A minibinder for spermidine/spermine N(1)-acetyltransferase

The target is spermidine/spermine N(1)-acetyltransferase from Halomonadaceae.

Target sequence: MTVVFKACGPEDASTVAQVGRETYRQTFGPMNDEQIIMQYLDRAFDLDVVTKELGHPQSRFWLLEVDGHVAGYLKMNWGDAQTESREEDGIEIERIYLLKTFQGRGLGRMLFDQVMAVARSSGSHFVWLGVWENNHQAIGFYTSMGFEIMGTHDFHMGEVVDTDYIMRLTL

Starting binder sequence: METEEERRQRAIREILALMKKHGVSEKSRKAAKKAMEKGEFTAEIKEIDDKEYLVVTVAGNTYFLLPREQ

This is the structural model for those sequences.
Amino acid sequence: MTVVFKACGPEDASTVAQVGRETYRQTFGPMNDEQIIMQYLDRAFDLDVVTKELGHPQSRFWLLEVDGHVAGYLKMNWGDAQTESREEDGIEIERIYLLKTFQGRGLGRMLFDQVMAVARSSGSHFVWLGVWENNHQAIGFYTSMGFEIMGTHDFHMGEVVDTDYIMRLTL
Amino acid sequence: METEEERRQRAIREILALMKKHGVSEKSRKAAKKAMEKGEFTAEIKEIDDKEYLVVTVAGNTYFLLPREQ
Repeated sequence: MTVVFKACGPEDASTVAQVGRETYRQTFGPMNDEQIIMQYLDRAFDLDVVTKELGHPQSRFWLLEVDGHVAGYLKMNWGDAQTESREEDGIEIERIYLLKTFQGRGLGRMLFDQVMAVARSSGSHFVWLGVWENNHQAIGFYTSMGFEIMGTHDFHMGEVVDTDYIMRLTL
Repeated sequence: METEEERRQRAIREILALMKKHGVSEKSRKAAKKAMEKGEFTAEIKEIDDKEYLVVTVAGNTYFLLPREQ
């Protein structure tokens, strides 16, 4: 089994959009109206949107490849590219996903190792992420890694309002 | 006695050979070689889930290589 994290450039926009749509659908599709999901995917993973994000100097994507197959992806932001109005000292994990068929193979630990390598090399003082308040398993995992809950953020999926915890790990 | 440069060159050859064994493309191996000759890489042994990996970051990619498995 050969595992590679490939740093993405503009030429990867179609692949990133494709894995982004599929991982999101696999993760949130069962819990949401299909039309609402499709509307979000059409906005968030539009090819022009993803291409613009790939060109941002303070944002970076990685594709996870397993034996030459795309298995997941990672998006991290710093500075002005961060999704919350936070201090510029932080680096954000905005997206971290595995396709369902690649889950349960220890790849999550390799994804997190990549996150920490990127974060430590960035000069940032902390890593942060948002996690749905009812995702107790993920919250437990991030807590065991040293993340702490520092606040909350509401997000809207159509007319549904959910709450995320904002979690931070000091570097 | 092996000089520091000779040791570095041997390490580069060993990493490239391991990358080839793991099916890393010729294009990626050529880019990695060019970067490693400039010292633009990291290599670290890490244990993940009871397996020892050589974790190489080079030319924008991170490879998890199993030097003793197979």

All structures and binding outcomes here are computed predictions, not measurements.

The first trial changes phenylalanine 64 to tryptophan in the binder's third strand. The starting design has no reliable pose, so Phe64 has no assignable contacts. The binder bearing this swap is predicted to far outperform the start and becomes the parent sequence. Trp64 makes a backbone-to-backbone hydrogen bond with the target's Val3 and rests against Val3, Phe5, Met110 and Asp113. Its broad indole ring probably anchors the strand on this largely nonpolar patch.

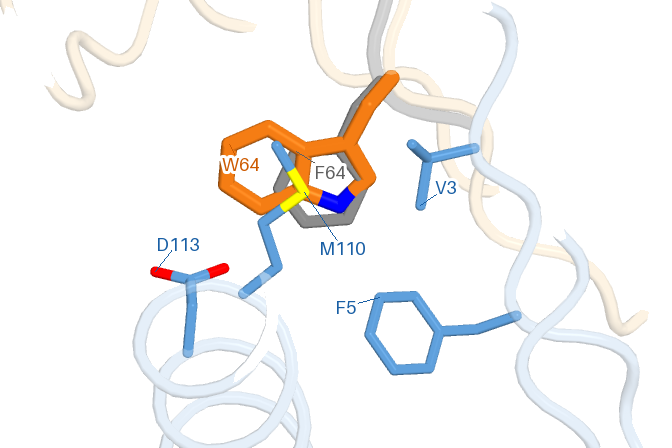
Phenylalanine 64 to tryptophan beside Val3, Phe5, Met110 and Asp113, with the old side chain gray, the new one orange and target residues blue. Here and below, any dashes link polar atoms that lie close in one sampled model; the description keeps to bonds found in a majority of the models.

The next trial combines histidine 22 to glutamine, serine 28 to methionine and leucine 66 to isoleucine. His22, in the first helix, lies against the target's Thr2 and hydrogen-bonds to it, while Ser28 in the second helix and Leu66 in a loop have no lasting contacts. In comparison to the parent sequence, this binder shows a predicted gain in affinity, and all three swaps are kept. Gln22 retains a backbone hydrogen bond to Thr2, Met28 meets the target's Lys6, and Ile66 grazes its Met1. The added nonpolar contact may help, but this trial cannot apportion credit.

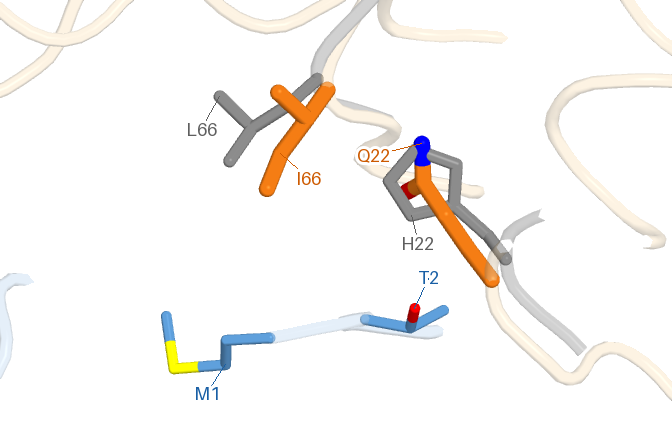
Histidine 22 to glutamine and leucine 66 to isoleucine, near the target's Met1 and Thr2.

Another trial returns tryptophan 64 to phenylalanine, removing the indole that covers the target's Val3, Phe5, Met110 and Asp113. Introduced into this binder, the swap is a large setback for predicted binding, and Trp64 stays. Phe64 preserves the backbone bond and the three nonpolar partners but misses Asp113. Elsewhere, the binder's Thr62 stops resting on Phe5, and its Asp49 meets the target's Arg109. The smaller ring apparently fills the site less completely.

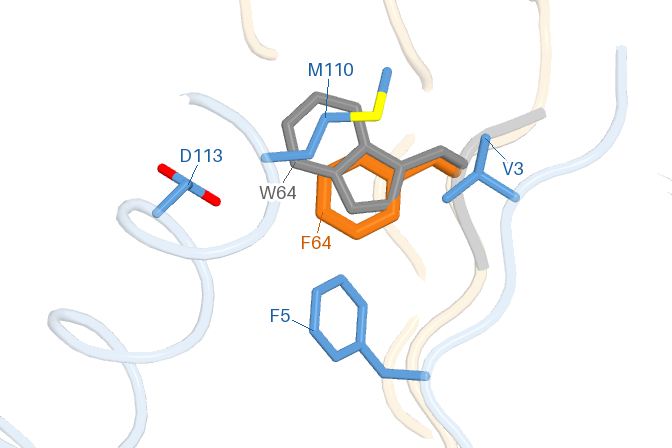
Tryptophan 64 to phenylalanine, with the target's Val3, Phe5, Met110 and Asp113.

The following trial changes leucine 65 to lysine, at a third-strand position with no persistent target contact. The binder bearing Lys65 is predicted to fall far short of the parent sequence, and the swap is dropped. No dependable pose emerges. Side chains alternate between the faces of a strand, so Leu65 probably points away from Trp64 and supports the binder's own fold, a role poorly suited to a charge.

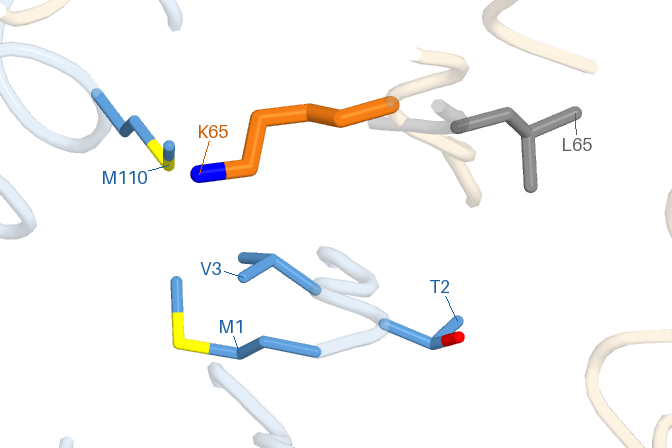
Leucine 65 to lysine, overlaid on the earlier pose near the target's Met1, Thr2, Val3 and Met110.

On the same strand, a trial changes threonine 62 to isoleucine. Thr62 pairs its backbone with the target's Phe5, leans on that residue and hydrogen-bonds to the target's Gln114. Compared with the parent sequence, the variant shows a large loss of predicted affinity and is set aside. Ile62 keeps both Phe5 contacts but merely presses against Gln114, and the binder's Met28 loses Lys6. Both side chains are beta-branched, so the missing hydroxyl is the likely cause.

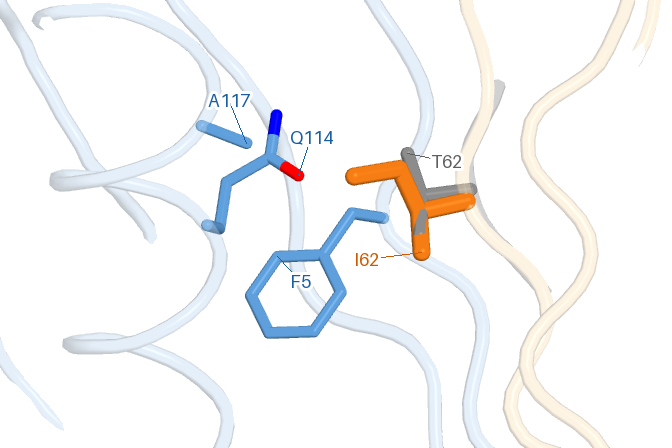
Threonine 62 to isoleucine, with the target's Phe5, Gln114 and Ala117.

Next, glutamine 22 returns to histidine. Gln22 contributes a backbone hydrogen bond to the target's Thr2. This swap is a setback for modelled binding, so glutamine remains. His22 keeps the bond and even adds packing against Thr2, so the contacts do not explain the loss. The result does suggest that Gln22 contributed to the earlier three-swap gain.

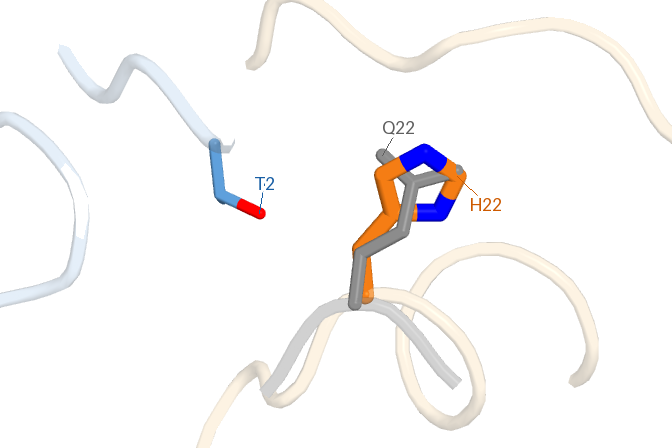
Glutamine 22 to histidine, beside the target's Thr2.

A further trial joins glutamine 22 to glutamate, lysine 46 to arginine and isoleucine 48 to alanine. Gln22 bonds to the target's Thr2. In the binder's first strand, Lys46 forms a salt bridge with the target's Asp113, and Ile48 lies against Arg109 and Met110. The binder bearing these swaps is predicted to perform far below the parent sequence, and none is kept. Its placement becomes uncertain. Lost nonpolar bulk at 48, a new charge at 22 or altered salt-bridge geometry could each be responsible.

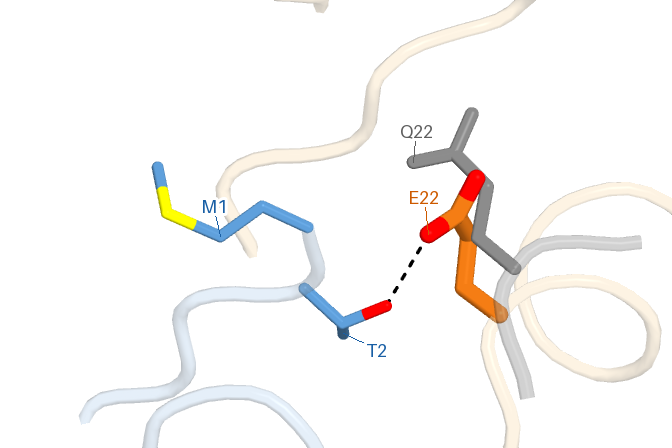
Glutamine 22 to glutamate, near the target's Met1 and Thr2.

The next trial brings together aspartate 49 to glutamate, aspartate 50 to glycine and threonine 57 to isoleucine. The loop residue Asp49 brushes the target's Gly106, while neighboring Asp50 and second-strand Thr57 make no regular contact. Relative to the parent sequence, this binder gains predicted affinity and takes its place. Glu49 lightly touches the target's Arg105 and Gly106, Ile57 just reaches Ala117, and Gly50 stays clear.

Other contacts shift as well. The binder's Ile48 gains Gly106, and Gln22 trades its backbone bond to Thr2 for packing and a different hydrogen bond. Met28 leaves Lys6, and the binder's Gly60 loses its backbone pairing with the target's Ala7. The binder may be settling differently, though no single swap can be credited.

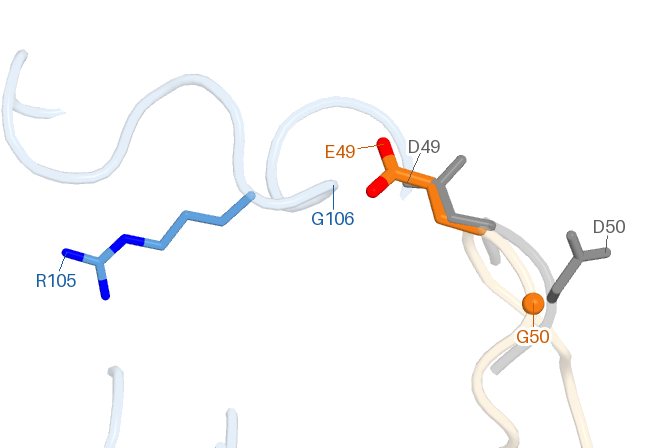
Aspartate 49 to glutamate and aspartate 50 to glycine, near the target's Arg105 and Gly106.

A trial then changes tryptophan 64 to valine, at the position that pairs with the target's Val3 and also contacts Phe5, Met110 and Asp113. The swap is a severe setback for predicted binding and is discarded. The model no longer places the binder with confidence. Valine is nonpolar and suits strands, so, as with phenylalanine, the shortfall is probably one of size and shape.

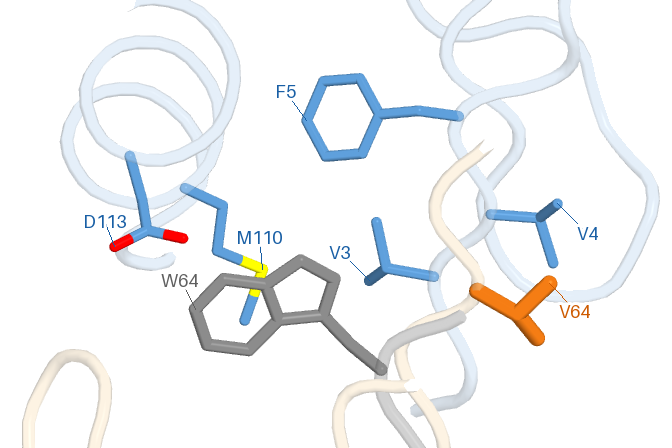
Tryptophan 64 to valine, overlaid on the earlier pose with the target's Val3, Val4, Phe5, Met110 and Asp113.

Another trial changes isoleucine 57 to glycine, removing a side chain that only skims the target's Ala117. The binder bearing Gly57 is predicted to underperform the parent sequence, which stands. Position 57 loses its contact, the binder's Ile66 comes away from Met1, and Gln22 reverts to a backbone bond with Thr2. Isoleucine favors strands and may steady the binder's sheet, giving it more value than its faint contact implies.

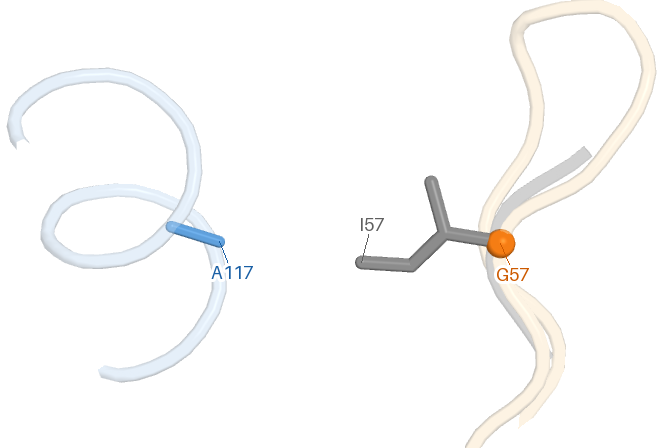
Isoleucine 57 to glycine, near the target's Ala117.

The following trial changes glutamine 22 to arginine. Here Gln22 both hydrogen-bonds to and rests on the target's Thr2. Against the parent sequence, the variant shows a steep loss of computed affinity and is not retained. It has no trustworthy pose. Taken with the histidine result, this suggests that the site prefers a neutral, flexible amide to a bulkier group.

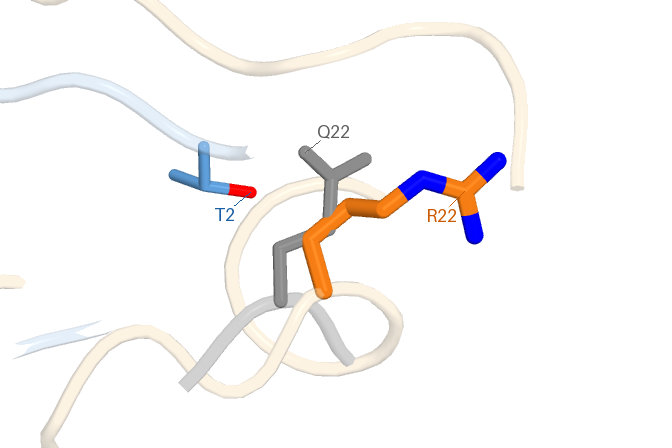
Glutamine 22 to arginine, overlaid on the earlier pose beside the target's Thr2.

Next come isoleucine 48 to glutamine, tyrosine 53 to glutamate and isoleucine 66 to alanine. Ile48 contacts the target's Gly106, Arg109 and Met110, second-strand Tyr53 also lies on Met110, and Ile66 sits against Met1. Together the swaps are a major setback for predicted binding, and all are dropped. No convincing complex forms. Stripping nonpolar cover from two target methionines is a plausible cause, although the individual effects are unresolved.

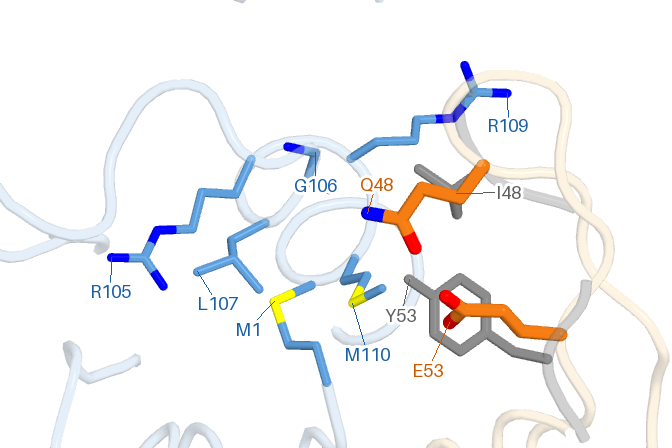
Isoleucine 48 to glutamine and tyrosine 53 to glutamate, overlaid on the earlier pose around the target's Gly106, Arg109 and Met110.

Another trial combines glutamine 9 to glutamate, glutamine 22 to histidine and asparagine 61 to lysine. Gln9, in the first helix, has no stable contact, Gln22 engages the target's Thr2, and third-strand Asn61 hydrogen-bonds to the backbone of the target's Ala7. This binder is expected to perform far worse than the parent sequence, which is retained. Its pose is unresolved. His22 alone was unfavorable in an earlier background, and lysine may be too long to reproduce the Asn61 bond, but the blame cannot be divided.

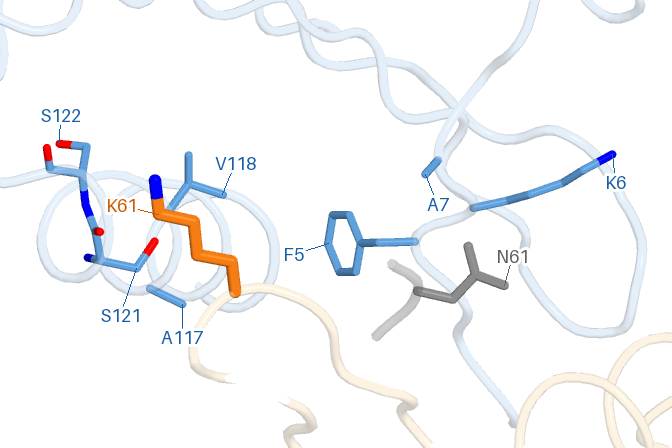
Asparagine 61 to lysine, overlaid on the earlier pose near the target's Phe5, Lys6 and Ala7.

A further trial changes isoleucine 57 to serine, again at the light contact with the target's Ala117. In comparison to the parent sequence, the binder carrying Ser57 loses predicted affinity, so isoleucine stays. Ser57 makes no sustained contact and Ile66 again leaves Met1, although Gln22 gains a backbone bond to Thr2 and Asn61 meets Lys6. The resemblance to glycine suggests that this position benefits from branched, nonpolar bulk.

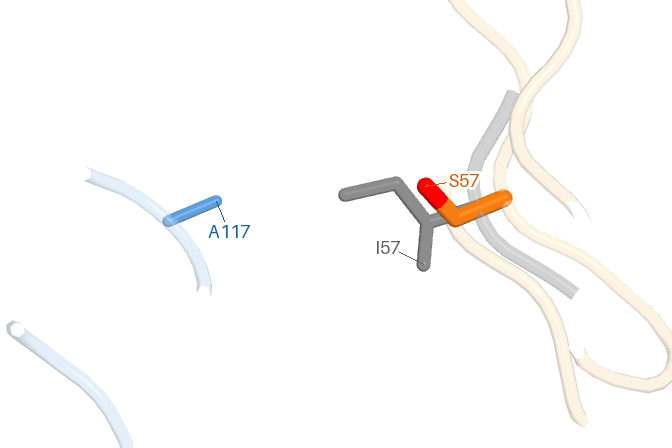
Isoleucine 57 to serine, near the target's Ala117.

The next trial unites lysine 27 to glutamate, tryptophan 64 to phenylalanine and isoleucine 66 to leucine. Lys27, in the second helix, has no regular target contact, Trp64 covers the target's Val3, Phe5, Met110 and Asp113, and Ile66 rests on Met1. The combination is a large setback for modelled binding and is rejected. Glu27 stays clear, Phe64 again misses Asp113, and Leu66 only grazes Met1. The binder's Lys46 also loses packing on Asp113, and Ile48 loses Gly106. Phe64 could account for much of this, given its earlier effect alone, but the other swaps may contribute.

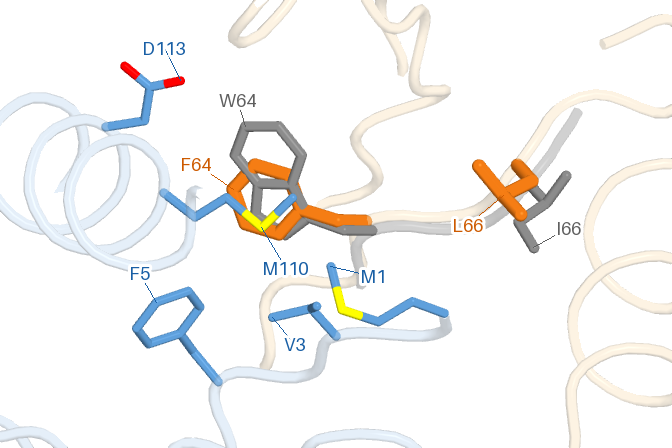
Tryptophan 64 to phenylalanine and isoleucine 66 to leucine, with the target's Met1, Val3, Phe5, Met110 and Asp113.

The best design overall carries Gln22, Met28, Glu49, Gly50, Ile57, Trp64 and Ile66. It has a confidently modelled interface and is predicted to bind far better than the start.

Final binder sequence: METEEERRQRAIREILALMKKQGVSEKMRKAAKKAMEKGEFTAEIKEIEGKEYLVVIVAGNTYWLIPREQ

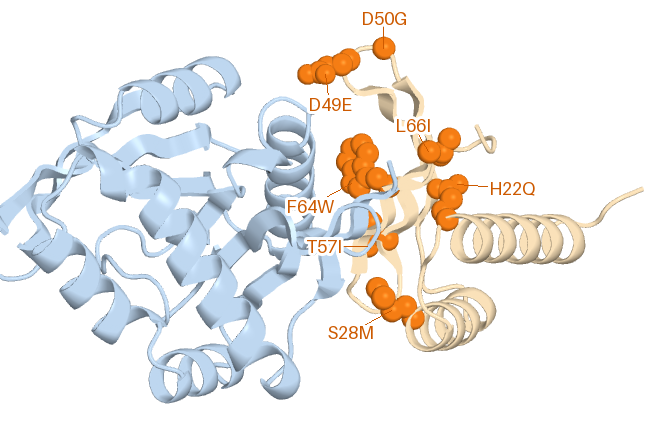
The final complex, with the target pale blue, the binder pale orange and side chains that differ from the start as orange spheres.

The predictions favor a binder strand that pairs with the target's backbone at Val3 and Phe5. On that strand, position 64 needs tryptophan's broad ring to span Val3, Phe5, Met110 and Asp113, and position 62 favors threonine, whose hydroxyl can bond to Gln114. Glutamine is preferred at 22, facing Thr2, while Ile57 and Leu65 appear to support the binder from behind or beside the interface.

The remaining binder contacts are less firmly established, being untested alone: Lys46 bridges to Asp113, Ile48 and Tyr53 cover Met110, Asn61 bonds to Ala7, Tyr63 lies on Val4, and Ile66 rests on Met1. The predictions argue against shrinking the ring at 64, removing the hydroxyl at 62, placing histidine or arginine at 22, trimming 57 or putting lysine at 65.